The starting design is a 92-residue minibinder set against a flagella cluster protein from Halobacteria.

Target sequence: MTAGFDIHEVRHRVKLLRDDGDTMLVENRDGVACPACGDDFSQLLISDRTAHSFDVDADTRFCVRRDGDRLLVATHE

Starting design: MRRRLIFITVRSNDKPGEFNLEDLEEVVREIYKRMRKLGFKAIRRDPGVLVFELDSEEQQKLIIEVIIDLLRLILKEDVTIEIRLFYLKEEQ

Here is the predicted structure of the unmutated complex.
């Protein structure tokens, strides 16, 4: 798996839920692999330098990885 | 009563053969320090592994936000964090 995750390469396989300029939250529609673990993610947050809140289910697994100036947070069921 | 546990696994994602234990332990140490400041009790602290017990779903949400905010400041490209949430049922 590459550290340089490029959301534009998978744009048609995800649904954009939020884009605040500094952060982007997407929902996986089509088996996109988590940049950290390789399993399909549920949602992926791509964040530059802003603190964010998540809605978290009780059984959620999270993978967190740095990619340059961005933090990648992938949720899994 | 249900026990709520948070498992935090820290691993190196650097090249094969280049294991950087110090970078990994720095992240573990900083997460541990922050959780202790918030009053959470560590059940387990091992190389690359931290386990805390949580009292409520509200604490769970708070802790995940706190950890992600901390990781935004300290996480390096050679370390990956996995956070798992578990529920253990007490036997009657």
């Amino acid at each position: 798996m590459t550290a340089g995750f490029d959301i534009h390469e998978v744009r048609h396989r995800v649904k954009l839920l939020r884009d605040d300029g500094d952060t982007m939250l997407v929902e996986n529609r089509d088996g996109v692999a988590c940049p950290a673990c390789g399993d399909d993610f549920s949602q992926l947050l791509i964040s530059d330098r802003t603190a964010h809140s998540f809605d978290v289910d009780a059984d959620t697994r999270f993978c967190v990885r740095r990619d340059g100036d961005r933090l990648l947070v992938a949720t899994h069921e | 009563m249900r026990r709520r546990l948070i498992f935090i696994t820290v691993r190196s994602n650097d090249k094969p053969g280049e294991f950087n234990l110090e970078d990994l332990e720095e992240v573990v140490r900083e997460i541990y320090k922050r959780m202790r400041k918030l009053g959470f009790k560590a059940i387990r602290r091992d190389p690359g592994v931290l386990v805390f017990e949580l009292d409520s779903e509200e604490q769970q949400k708070l802790i995940i936000e706190v950890i992600i905010d901390l990781l935004r400041l300290i996480l390096k490209e050679d370390v990956t964090i996995e956070i798992r949430l578990f529920y253990l049922k007490e036997e009657q």

The binder's fourth strand pairs with a target strand, I81 making backbone hydrogen bonds with the target's V64 and I83 with its F62. Alongside, the binder's second helix covers the target's F54, F62, V64 and V73, and the loop after that helix meets the target's R66. All structures and binding effects here are computed, not measured. Each mutant is compared with the parent, the best design up to that point.

## Mutant 1: R11M

R11, on the binder's first strand, hydrogen bonds to the backbone of the target's A36. The predicted effect of R11M on affinity is strongly detrimental. Methionine finds no lasting contact, probably because it has length but no side-chain donor for a backbone carbonyl.

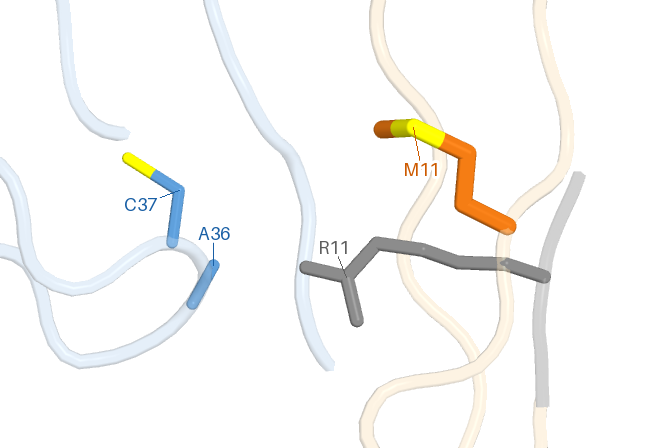
R11M near the target's A36 and C37, with the old side chain gray, the new one orange and target residues blue. The close-ups each come from a single predicted structure, whose polar contacts are dashed; the text goes by what most predictions agree on, which may be fewer bonds.

## Mutant 2: I68V, E77Q, I81R, L85F

I68 rests on the target's F54 and V73, E77 lies against its R66 and bonds to its G68 backbone, I81 pairs with its V64, and L85 grazes the stretch around its T60. With these mutations in place, the binder is predicted to fall far below the parent. No reliable complex emerges. A charge on the pairing strand could be responsible, but the mutations cannot be separated.

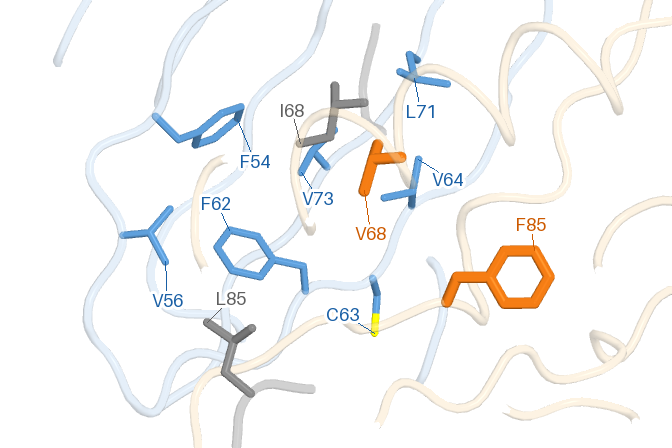
L85F and I68V, laid onto the parent's pose, near the target's F54, F62, V64 and V73.

## Mutant 3: N13S, I64V, L85I, Y87N

N13 brushes the target's R65, I64 sits on its F62, L85 is at the margin and Y87 leans on its A58. With all four installed, the binder is expected to prove far inferior. Its placement becomes uncertain. Trimming I64 and Y87 may cost hydrophobic contact, though neither is tested alone.

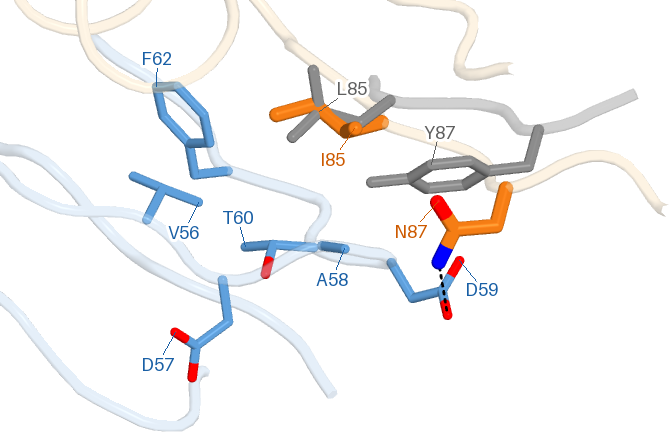
L85I and Y87N beside the target's V56, A58, T60 and F62.

## Mutant 4: L71Y

The binder's L71, on the second helix, rests against the target's V64. The computed effect of L71Y is a large loss of affinity, and the model no longer settles on a binding mode. I suspect a rigid ring with a hydroxyl is too bulky for the space leucine fills.

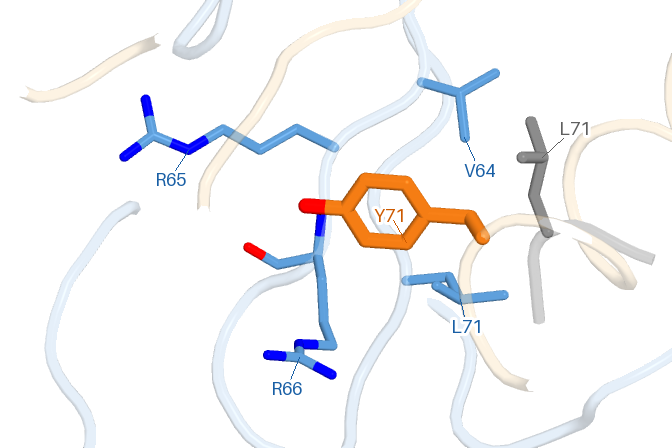
The binder's L71Y near the target's V64, R65, R66 and L71.

## Mutant 5: N13H, R72N, E82Y, L85A

N13 and L85 are peripheral. R72 touches the target's R49 and hydrogen bonds to its S47, T50 and R66, while E82 forms a salt bridge with its R61. With these mutations in place, the binder badly underperforms the parent in the prediction. There is no dependable pose to inspect, although losing arginine's reach and glutamate's charge together is a plausible cause.

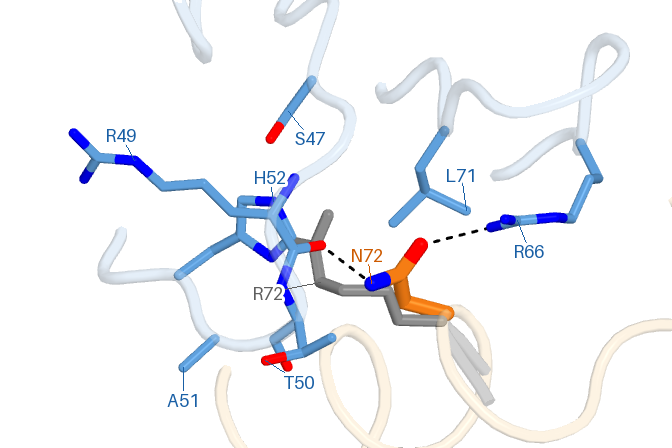
R72N near the target's S47, R49, T50 and R66.

## Mutant 6: I83H

I83 pairs through its backbone with the target's F62. With I83H installed, the modelled binder is much weaker and cannot be docked with confidence. Histidine has the same backbone donor and acceptor, so the side chain presumably matters: beta-branched isoleucine favors a strand and buries more readily than a polar ring.

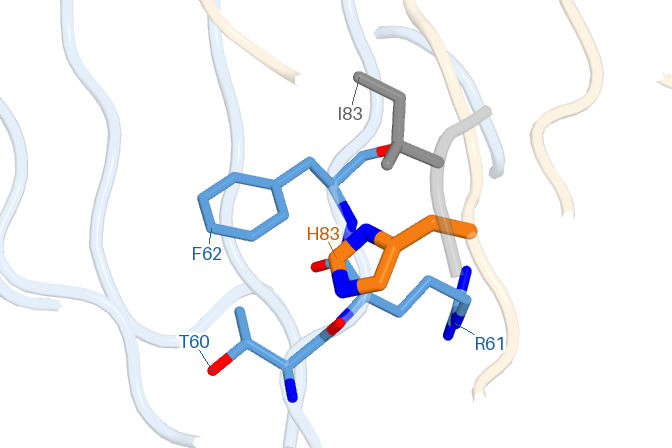
I83H, laid onto the parent's pose, beside the target's T60, R61 and F62.

## Mutant 7: E77S

E77, in the loop before the fourth strand, lies along the target's R66 and bonds to its G68 backbone. The predicted effect of E77S is severely detrimental, leaving no trustworthy pose. Serine is probably too short for these contacts, and it gives up a negative charge beside an arginine.

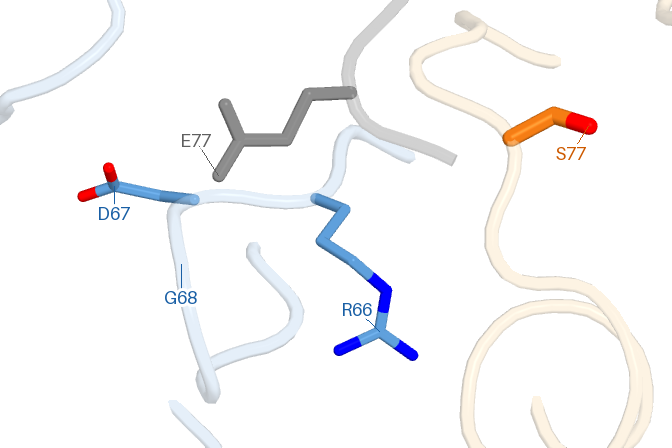
E77S, laid onto the parent's pose, near the target's R66, D67 and G68.

## Mutant 8: I83K

This mutation also replaces the isoleucine paired with the target's F62. With I83K in place, the binder is computed to trail the parent by a wide margin, again without a convincing complex. Together with histidine, lysine suggests that this position needs a nonpolar side chain.

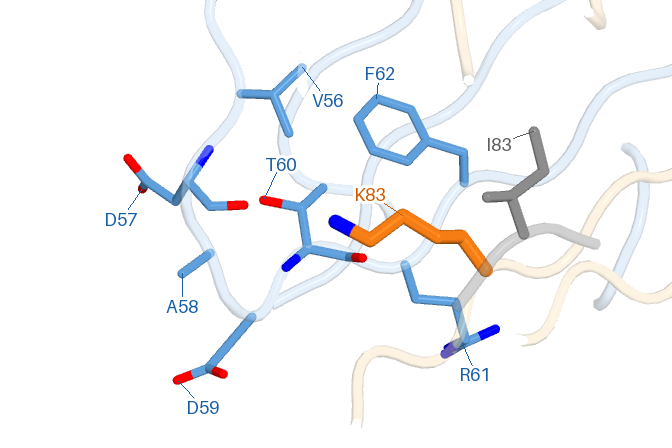
I83K, laid onto the parent's pose, near the target's V56, T60 and F62.

## Mutant 9: K76P

The loop residue K76 only skims the target's R66. With K76P installed, the design is predicted to be a superior binder, and it becomes the parent. Proline makes just as little contact, but its surroundings shift. E65 gains a hydrogen bond to the target's F54 backbone, and R72 gains one to the target's D69 backbone while approaching the like charge of R66. The binder's L75 stops leaning on R66. Proline may stiffen the loop in a useful shape, and it also removes a positive charge near that arginine.

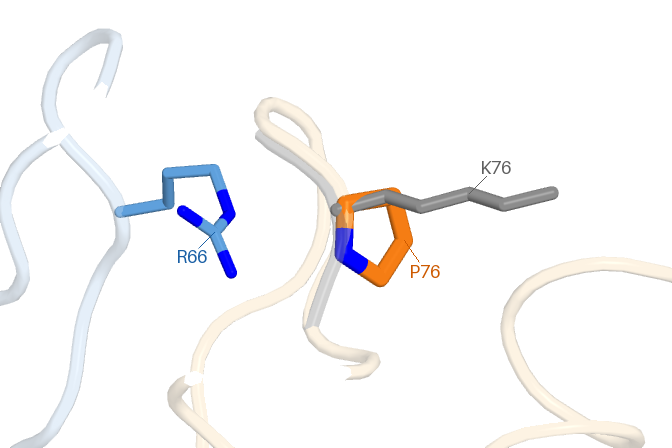
K76P beside the target's R66.

## Mutant 10: K61R, E65Q, I68R, R72L

All four lie on the second helix. K61 forms a salt bridge with the target's D57, E65 contacts its S53 and F54, I68 covers its H52, F54 and V73, and R72 bonds to the backbone of its D48, R49 and D69. The expected effect on affinity is heavily detrimental, and no clear pose survives. Placing charge on a hydrophobic patch while removing a polar side chain from a polar one seems a likely, if unproven, explanation.

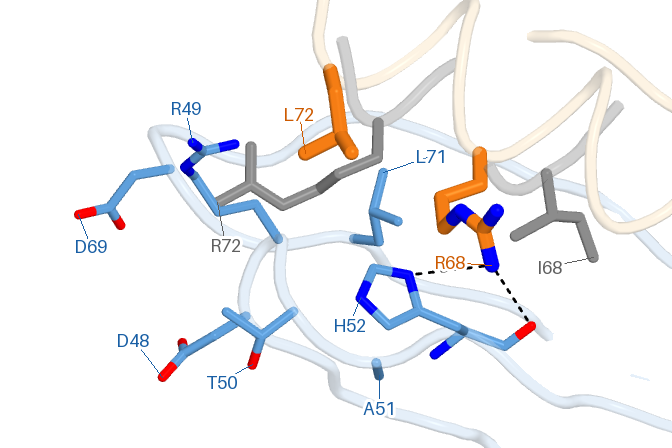
R72L and I68R near the target's D48, R49, H52 and D69.

## Mutant 11: E82N

E82 lies against the target's R61 in a salt bridge. With E82N in place, the binder is predicted to underperform the parent. Asparagine merely grazes the target's F62 and C63, and the backbone bonds from R11 to the target's A36 and from E65 to its F54 disappear. A shorter, neutral side chain apparently cannot hold the arginine.

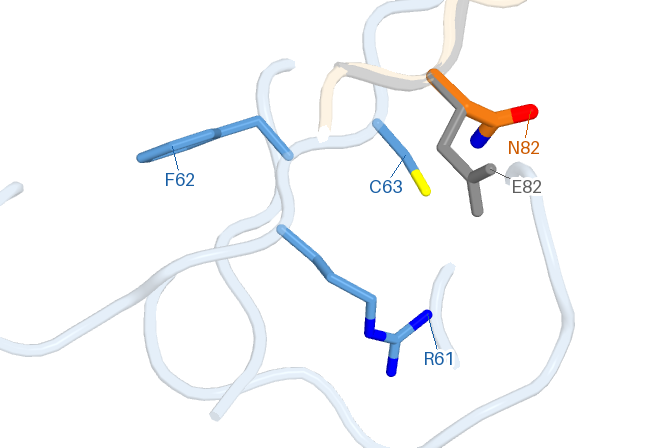
E82N beside the target's R61, F62 and C63.

## Mutant 12: D69L

The binder's D69, on the second helix, touches the target's A51 and hydrogen bonds to both the backbone and side chain of its H52. With D69L installed, the binder is expected to prove much inferior. Leucine rests on the target's T50 and A51 but loses the H52 bonds, while E65 loses its bond to the target's F54 and I68 leaves its V73. The aspartate probably helps position the helix.

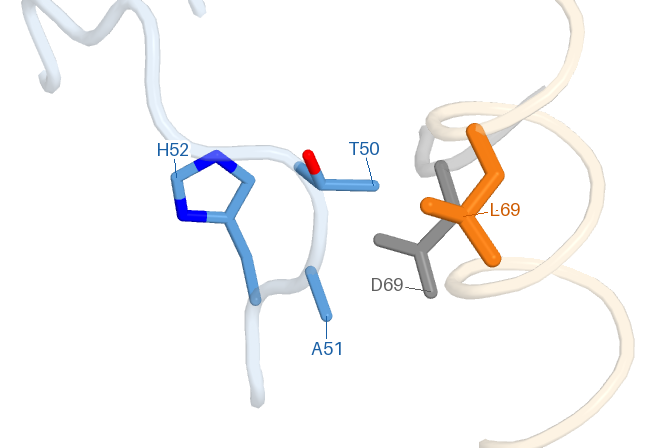
The binder's D69L against the target's T50, A51 and H52.

## Mutant 13: K15A, D69S, L71Y, I83R

K15 has no lasting target contact. The binder's D69 holds the target's H52, its L71 meets the target's V64 and R66, and its I83 pairs with and leans on the target's F62. The modelled effect on affinity is sharply detrimental, with no credible docking. This fits the earlier single mutations at 69, 71 and 83, although the blame cannot be divided.

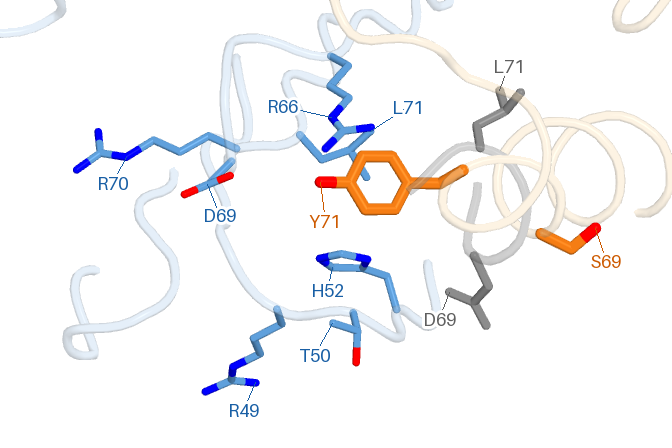
The binder's L71Y and D69S near the target's T50, H52 and R66.

## Mutant 14: E82W

Here tryptophan replaces the glutamate bridging to the target's R61. With E82W in place, the binder is computed to fall short of the parent. The ring settles on the target's C37 and C63, I64 reaches its V56 and Y87 returns to its A58, but R11 loses the target's A36 and L85 its F62. Asparagine and tryptophan both forfeit the salt bridge, which suggests that the charge matters more than added surface.

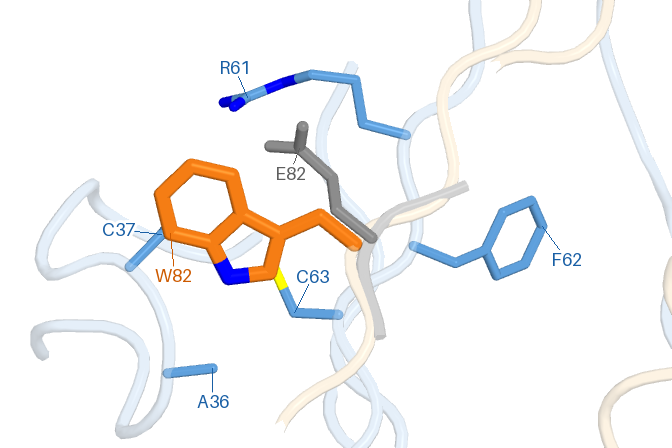
E82W near the target's C37, R61 and C63.

## Mutant 15: V79A

V79, on the fourth strand, hardly reaches the target's V64. With V79A installed, the design is predicted to be a far poorer binder. A79 pairs with the backbone of the target's R66, and Q60, I64 and R72 gain contacts with its A58, V56 and S47, respectively. However, R11 loses the target's A36, and E65 loses its S53 contact and F54 bond. These trades do not explain so large a drop; perhaps valine supports the binder's own fold.

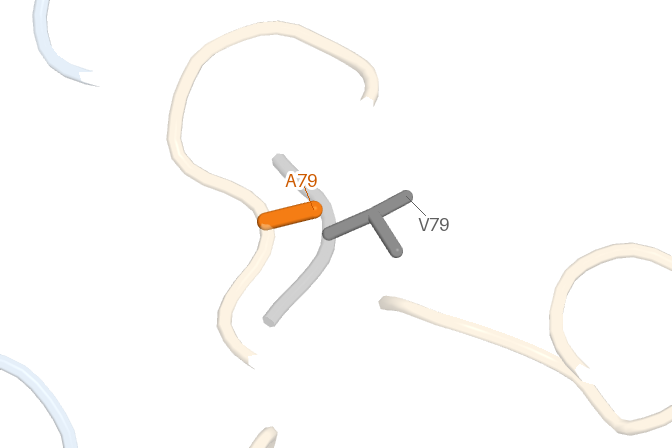
V79A, with no target residue close enough to be drawn.

## Mutant 16: E65N, I68L, L85I, Y87L

E65 contacts the target's S53 and F54, and I68 covers its H52, F54 and V73. L85 pairs with the target's T60 and leans on its F62, while Y87 has no steady partner. The predicted effect on affinity is beneficial, and these mutations are kept. N65 retains the F54 backbone bond and adds the target's H52, and L68 exchanges the target's V73 for its V64. I85 and L87 both rest on the target's A58 and bond with its D59, and Q60 and E77 gain bonds to its V56 and R65, respectively. Longer strand pairing may explain the gain, but no mutation earns individual credit, and L85I also appeared in the much weaker mutant 3.

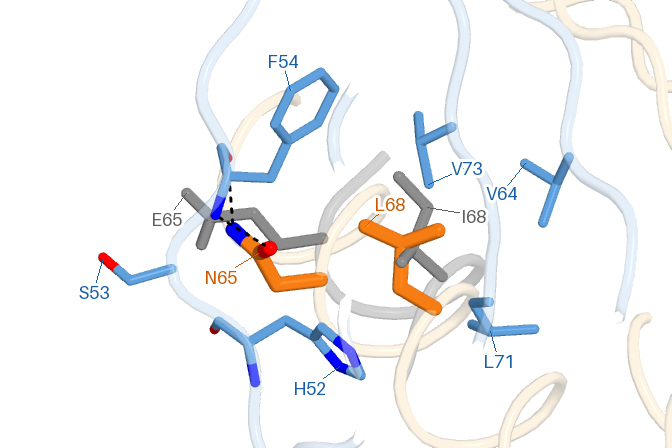
I68L and E65N against the target's H52, S53, F54 and V64.

## The final design

The best design combines K76P with E65N, I68L, L85I and Y87L. It is predicted to bind far better than the start, with a confidently modelled interface.

Final sequence: MRRRLIFITVRSNDKPGEFNLEDLEEVVREIYKRMRKLGFKAIRRDPGVLVFELDSEEQQKLIINVILDLLRLILPEDVTIEIRIFLLKEEQ

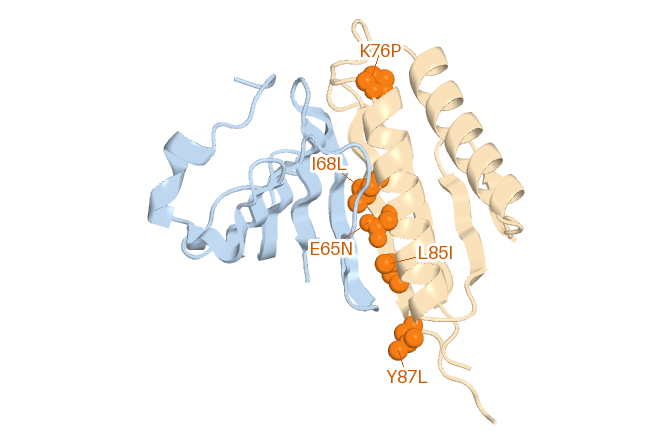
The final complex, with the target pale blue, the binder pale orange and side chains that differ from the start as orange spheres.

The predictions favor a binder that pairs along the target's strand from D59 to V64, using I81, I83, I85 and L87, with E82 salt-bridged to the target's R61. On the helix, they favor aliphatic side chains at 64, 68 and 71 over the target's F54, F62 and V64, hydrogen-bonding residues at 65 and 69 for its F54 backbone and H52, and retaining arginine at 72. The loop does best with L75, P76 and E77 around the target's R66.

They disfavor polar or charged side chains at binder position 83, a bulky ring at 71, loss of the acids at 69, 77 or 82, and methionine in place of R11. They also argue against shrinking V79, even though it scarcely meets the target.